Nanobody binding to a helical face of aspartyl-tRNA amidotransferase

The site on this Spirochaetota aspartyl-tRNA amidotransferase, whose sequence here may represent a single domain, posed a problem of mixed chemistry. Hydrophobic side chains lay on a largely helical surface among several glutamates and a few basic residues. A binder had to cover nonpolar surface while accommodating charges that are costly to remove from water.

Target sequence: MGLMEQIQKDYIDARKKQDKPLTLALSMAISELKYEKIAKMRELEDADIFAYLQKTIKQKNEVILEFEKGGRQDLIDKEKFEIGLLKKYLPEMLSEDEVRAIALEVKAATGANSPSDIGKLMKEMMPRVKGKADGGMVKDIVTKILSE

Starting nanobody (VHH): QVQLVESGGGLVQAGGSLRLSCAASGRTDSINSMGWFRQAPGKEREFVAAITWSDGITYYADSVKGRFTISRDNAKNTVYLQMNSLKPEDTAVYYCAASKFSRDRLEYEELYKYWGQGTQVTVSS

The two are predicted to dock like this:
């Protein structure tokens, strides 16, 4: 079951349990992902959803800073609840060893064998690590692999 | 610095229509949403409508939903508020505002850094 389907299922379950805060938060996430799908003009892959979640959590933390300036503890609490919910759908971050293993697999699949192939390898890496690993770390690992 | 200039306010009879405009100028590359707030005499300033800049998602206060339409013209850095079926309760100073945020919570004025001077809308019965 893909991540989009899991979020939709959890929304239905939250409605059945009459968990209104969870239902509202999930319905908003589904609506925003629908706009992402329209913008991309294709179905969303799990990597797209991971990127959405990370971007949204970052933006919610920035919103919290503005609500702190305004003394809006009620809104801060709502944002923190939603951040906690969204983090539930993020995978555990890939370790350096796991990213390296993926990079070696992609290197073999693409035939990349020199530092000049970094762009080629990075293009194939990103769908597999998007939202699961720091982009800088991925680049460092790919660079090292192509220099071996 | 961003400057916001509203126009289009005035006096109109109940049931009538007005169109407000808000032109943004200056360093507008940091703006991700724009909206309208209003303040009637003796009342707190309240949210009216907002629109996200890149994808055009709209938000409305319940009191104006179905009567007001917010829209944008990216080429002119301008947002519009089409106000139909106006009521005396819509009488207020209408303020344009701009925010760096493009997601939910846009009904809260704390998220808007830049504000216009306001334009008076008066709806006579």
């Amino acid at each position: 079951m893909g991540l989009m389907e899991q979020i939709q299922k959890d929304y239905i379950d939250a409605r059945k349990k009459q968990d209104k805060p969870l239902t509202l938060a999930l319905s908003m996430a589904i609506s925003e992902l629908k706009y992402e799908k329209i913008a991309k003009m294709r179905e969303l892959e799990d990597a797209d959803i991971f990127a959405y979640l990370q971007k949204t959590i970052k933006q919610k933390n920035e919103v919290i800073l503005e609500f702190e300036k305004g003394g809006r503890q009620d809104l801060i609490d709502k944002e923190k609840f939603e951040i906690g919910l969204l983090k539930k759908y993020l995978p555990e971050m890939l370790s350096e060893d796991e990213v390296r293993a993926i990079a070696l697999e992609v290197k073999a699949a693409t035939g990349a064998n020199s530092p000049s192939d970094i762009g080629k390898l990075m293009k194939e890496m990103m769908p597999r690590v998007k939202g699961k690993a720091d982009g800088g770390m991925v680049k460092d690992i790919v660079t090292k692999i192509l220099s071996e | 610095q961003v400057q916001l200039v509203e126009s289009g306010g005035g006096l109109v009879q109940a049931g009538g229509s007005l169109r407000l405009s808000c032109a943004a100028s200056g360093r507008t590359d940091s703006i991700n949403s724009m909206g309208w707030f209003r303040q009637a005499p003796g009342k707190e300033r309240e949210f009216v409508a907002a629109i996200t800049w890149s994808d055009g998602i709209t938000y409305y206060a319940d009191s104006v939903k179905g009567r007001f339409t917010i829209s944008r013209d990216n080429a002119k850095n301008t947002v519009y508020l089409q106000m139909n079926s106006l009521k005396p309760e819509d009488t207020a100073v209408y303020y344009c505002a701009a925010s760096k945020f493009s997601r939910d919570r846009l009904e809260y004025e704390e998220l808007y850094k830049y504000w216009g001077q306001g334009t008076q809308v008066t709806v006579s019965s």

Residues were numbered sequentially along each chain, with no antibody numbering scheme. All structures and outcomes were computed predictions, untested by experiment.

The starting design, the first running best, bound in the model mainly through CDR3. Binder F101 and L111 lay against target V63 and E66, while binder R105, Y108, E110 and L111 surrounded target F67. From CDR2, binder I57 reached target Y35. Each new design was made from the running best.

1. The binder with R105Q+L111K was predicted to underperform the running best by a wide margin. Binder R105 had formed salt bridges with target E79 and E82, and binder L111 had rested against target V63, E66 and F67. The variant could not be placed reliably. Removing a charge beside the glutamates and adding one over a hydrophobic patch were both plausible costs, but their effects could not be separated.

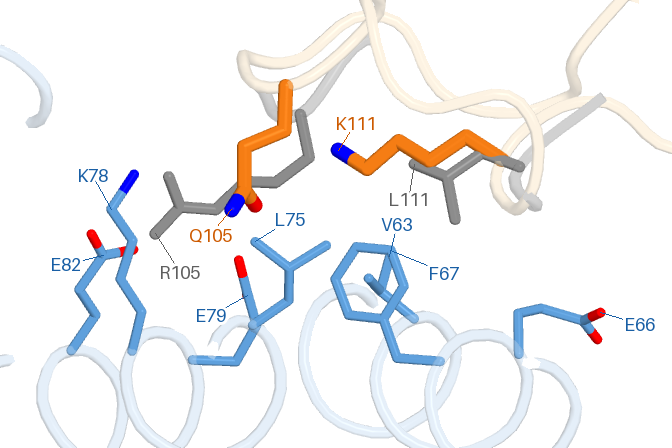
R105Q+L111K near target V63, F67, E79 and E82, with old side chains in gray, new ones in orange and target residues in blue. The close-ups each come from a single predicted structure, whose polar contacts are dashed; the text follows the consensus of the predictions, so the two can differ.

2. For R105Y+E109R, the prediction was likely tighter binding than the running best. Binder Y105 replaced the arginine's salt bridges with hydrogen bonds to target K60 and E79, and lay against target V63 and E79. Binder position 109 made no lasting contact before or after. Elsewhere, binder R103 met target Y35 and was no longer near the like charge of target K55, while binder D104 was clear of target E79 and E82. A ring with a polar tip may have suited this mixed surface, and reduced repulsion may have helped, though neither mutation was tested alone. Both were carried forward.

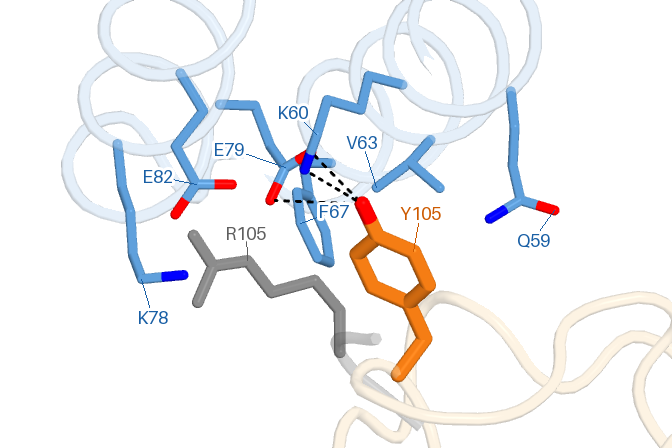
R105Y with target K60, V63, F67, E79 and E82.

3. In this model, L111V appeared to leave the binder worse at binding the target. Leucine had spanned target V63, E66 and F67, whereas valine only grazed F67. Binder Y105 gained contact with that ring, but binder F101, R103 and D104 lost their respective contacts with target Q59, Y35 and M28. Valine was probably too short to fill the space despite being hydrophobic, and L111 stayed.

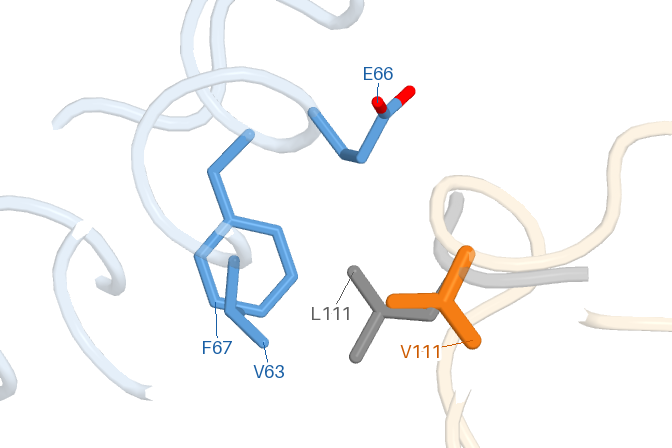
L111V beside target V63, E66 and F67.

4. With F101E+Y108F, binding was expected to fall far below that of the running best. Binder F101 had covered target Q59, E62, V63 and E66, and binder Y108 had touched target F67 and L75. No dependable pose emerged. A glutamate facing target E62 and E66 could have been repelled, but the loss of the tyrosine hydroxyl could not be judged separately.

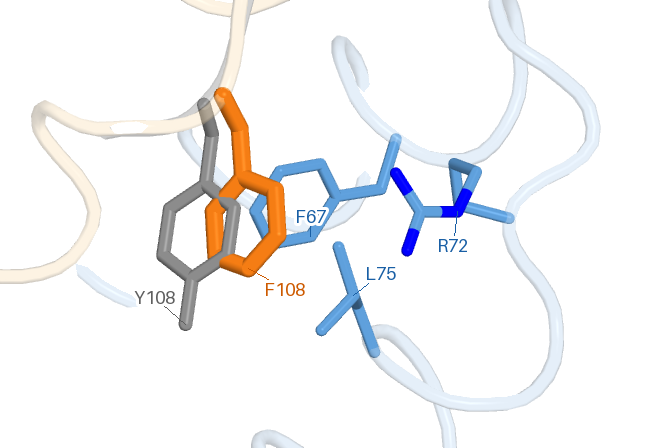
Y108F laid onto the earlier design's pose, near target F67, R72 and L75.

5. The binder with Y105H was predicted to underperform the running best. Histidine kept a hydrogen bond to target E79 and touched target F67, but lacked the tyrosine's hydrogen bond to target K60 and its contact with V63. Binder F101 also lost target Q59, and binder R103 lost target Y35. The smaller ring seemed unable to link the acidic and basic partners as tyrosine had, and Y105 was retained.

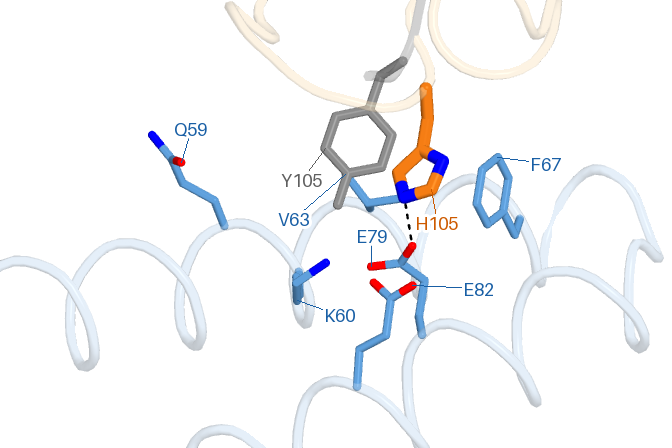
Y105H among target K60, V63, F67 and E79.

6. For F101L+Y105N, the computed outcome was much looser binding than the running best. The mutations removed the ring lying across target Q59, E62, V63 and E66, along with the tyrosine bonded to target K60 and E79. The model found no convincing placement. Leucine preserved hydrophobicity and asparagine could still form hydrogen bonds, so lost reach or surface area at either position was a possible cause.

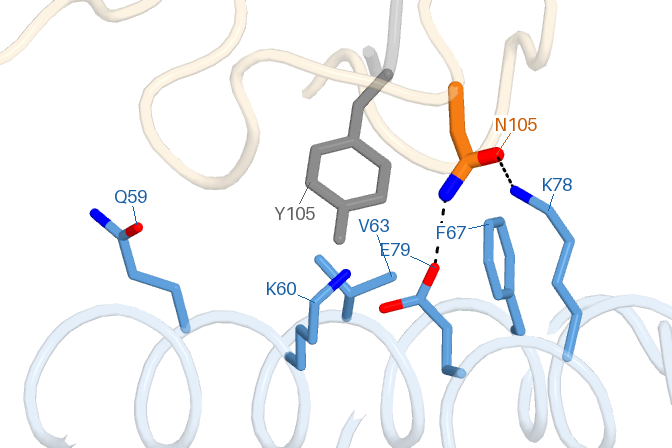
Y105N with target Q59, K60, V63 and E79.

7. In the model, Y108V+L111Y appeared to make the binder far worse at binding. Both original residues had bordered target F67, with binder Y108 extending to target L75 and binder L111 to target V63 and E66. The variant's pose was too uncertain to read. Shrinking one side chain while enlarging the other may have spoiled the fit around F67, although either mutation could have been responsible.

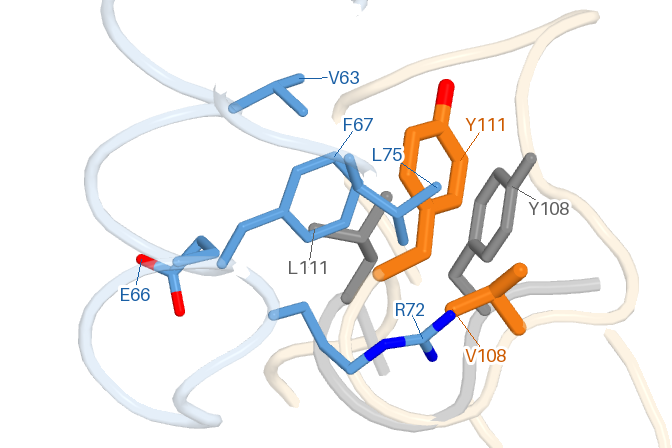
Y108V+L111Y around target V63, E66, F67 and L75.

8. Once E110G was introduced, binding was expected to decrease sharply relative to the running best. Binder E110 had leaned on target F67 and R72 and formed a salt bridge with R72. With glycine, no reliable complex was obtained. This single mutation pointed to an important role for the glutamate, though the cost could have come from lost charge pairing, lost packing or a more flexible backbone.

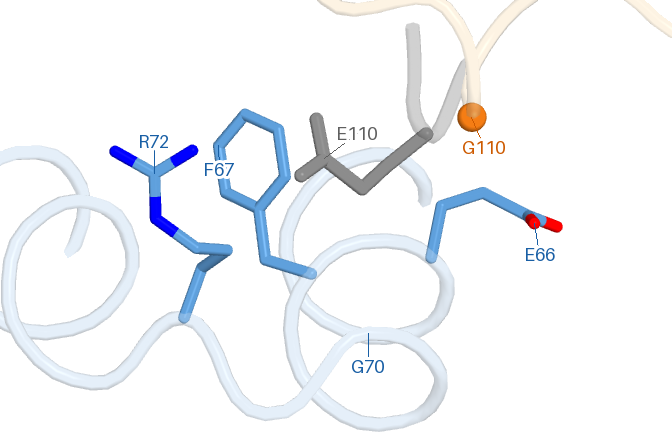
E110G near target F67, G70 and R72.

9. The binder with R103I+E110R was predicted to fall far short of the running best. Binder R103 had paired with target E32 and lain against target Y35, while binder E110 had paired with target R72. The variant had no trustworthy pose. Isoleucine could not supply the first salt bridge, and arginine would have set a like charge opposite R72, so either or both may have hurt.

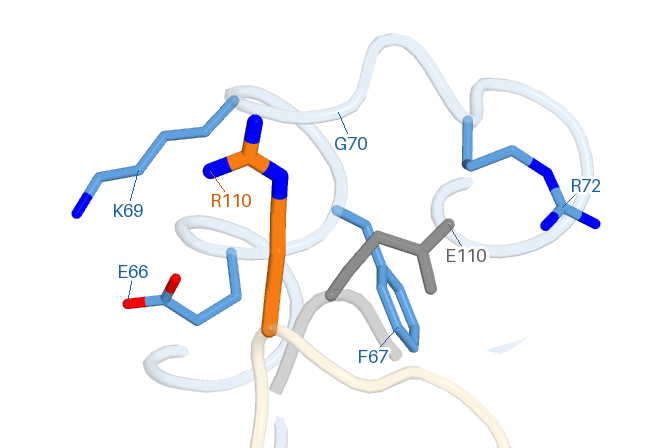
E110R beside target E66, F67, K69 and R72.

10. For F101V, the prediction was far looser binding than the running best. Phenylalanine had stretched over target Q59, E62, V63 and E66, but valine kept no consistent contact with the target. The salt bridge from binder K100 to target E62 also disappeared, as did the contact between binder D104 and target M28. A broad ring probably covered target V63 and the nonpolar stems of its polar neighbours in a way that a short, branched side chain could not.

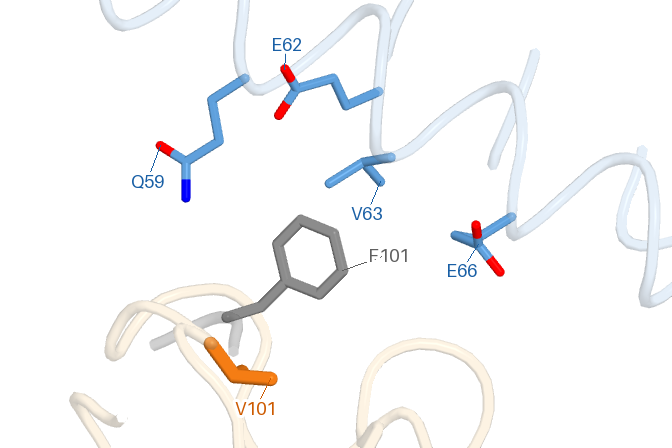
F101V with target Q59, E62, V63 and E66.

11. As modelled, F101M+R103F left the binder much worse at binding the target. The design gave up the ring over target V63 and its neighbours, together with the arginine that had engaged target E32 and Y35. Its position on the target remained unresolved. Flexible methionine may have been a poor substitute for a flat ring, and phenylalanine could not pair with E32, but the share of each was unknown.

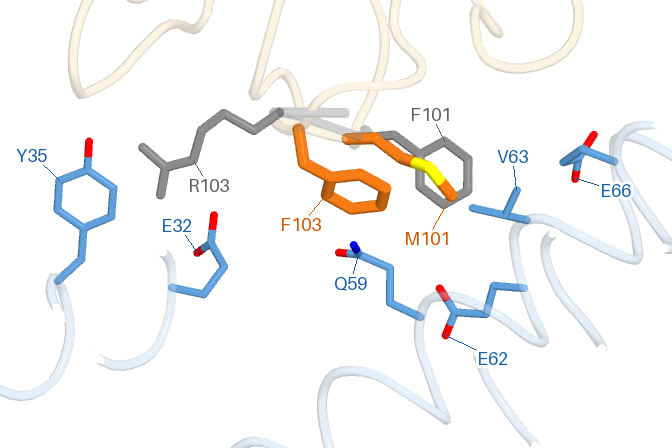
F101M+R103F laid onto the earlier design's pose, with target E32, Y35, E62, V63 and E66.

12. With Y105V, binding was expected to decrease relative to the running best. Valine still touched target V63 but could not form the hydrogen bonds to target K60 and E79. Binder I57 gained contact with target Y35, while binder K100 lost its salt bridge to target E62 and binder F101 lost target Q59. Alongside Y105H, this suggested that the position benefited from tyrosine's combination of nonpolar surface and a far-reaching hydroxyl.

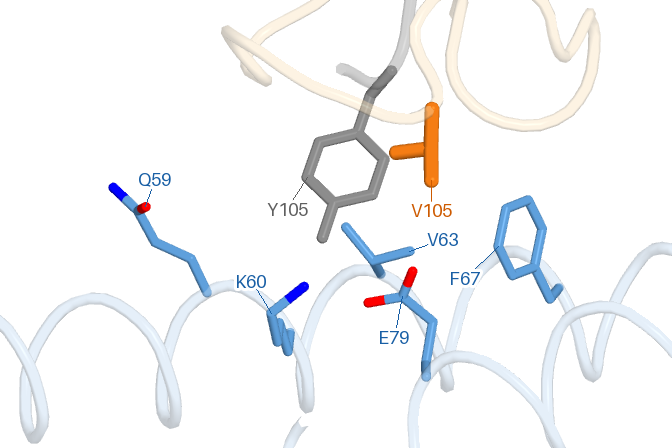
Y105V near target K60, V63, F67 and E79.

13. The binder with F101G+Y108I was predicted to underperform the running best severely. Glycine removed the side chain that had covered target Q59, E62, V63 and E66, and isoleucine replaced the ring against target F67 and L75. No credible arrangement of the complex emerged. The result agreed with the sensitivity seen for F101V but said little about isoleucine at binder position 108 alone.

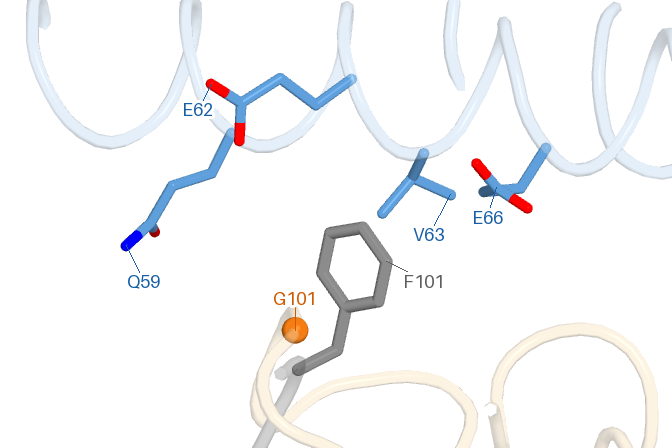
F101G opposite target Q59, E62, V63 and E66.

14. For D104N, the computed outcome was likely tighter binding than the running best. Binder D104 had rested on target M28 with its negative charge close to target E32. Asparagine kept the M28 contact and formed a hydrogen bond to E32. Replacing a carboxylate with an amide of almost the same shape apparently turned a repulsion into an attraction. The mutation was carried forward with R105Y+E109R.

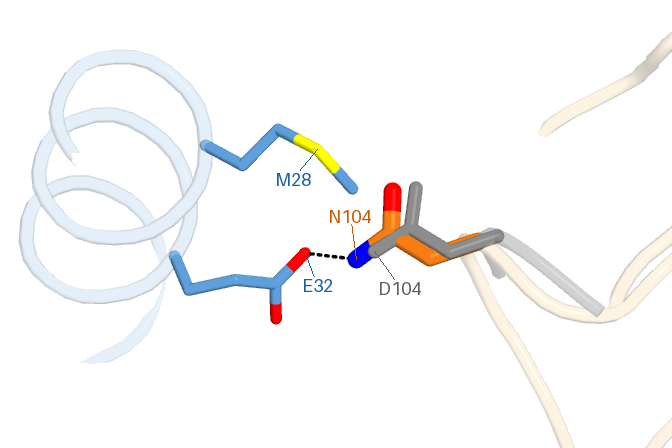
D104N beside target M28 and E32.

15. In this model, Y108N appeared to leave the binder far worse at binding the target. Tyrosine had contacted both target F67 and L75, whereas asparagine reached only F67. A small polar amide probably covered this hydrophobic patch poorly, and Y108 was kept.

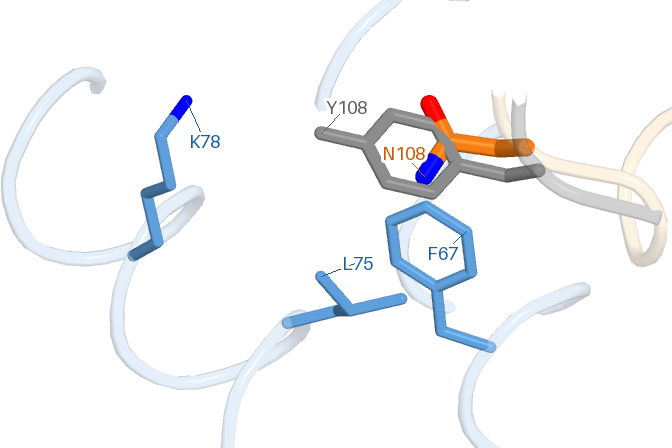
Y108N with target F67, L75 and K78.

The best design overall was design 14, carrying D104N+R105Y+E109R. It was predicted to bind far better than the starting nanobody, although confidence in its modelled interface was only moderate.

Final sequence: QVQLVESGGGLVQAGGSLRLSCAASGRTDSINSMGWFRQAPGKEREFVAAITWSDGITYYADSVKGRFTISRDNAKNTVYLQMNSLKPEDTAVYYCAASKFSRNYLEYRELYKYWGQGTQVTVSS

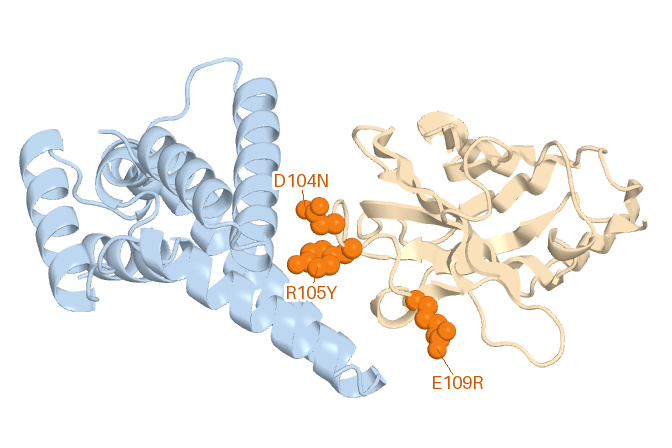
The whole final complex, with the target in pale blue, the binder in pale orange and the side chains of D104N+R105Y+E109R as orange spheres.

The predictions favored a CDR3 that covered target V63, F67 and L75 with substantial nonpolar side chains. On the binder, that meant a broad ring at F101, another at Y108 and the reach of leucine at L111. At position 105 they favored tyrosine, which touched target V63 while hydrogen bonding to target K60 and E79. Binder R109 accompanied that tyrosine but had no demonstrated role of its own.

Around this core, the predictions favored complementary polar groups: an acid at binder position 110 facing target R72, and a neutral amide at 104 beside target E32. Binder K100 and R103 paired with target E62 and E32, and binder I57 and R103 touched target Y35, though none of these was tested alone. The changes to avoid, by these predictions, were smaller side chains at binder positions 101, 105, 108 and 111, loss of the glutamate at 110, and a negative charge at 104.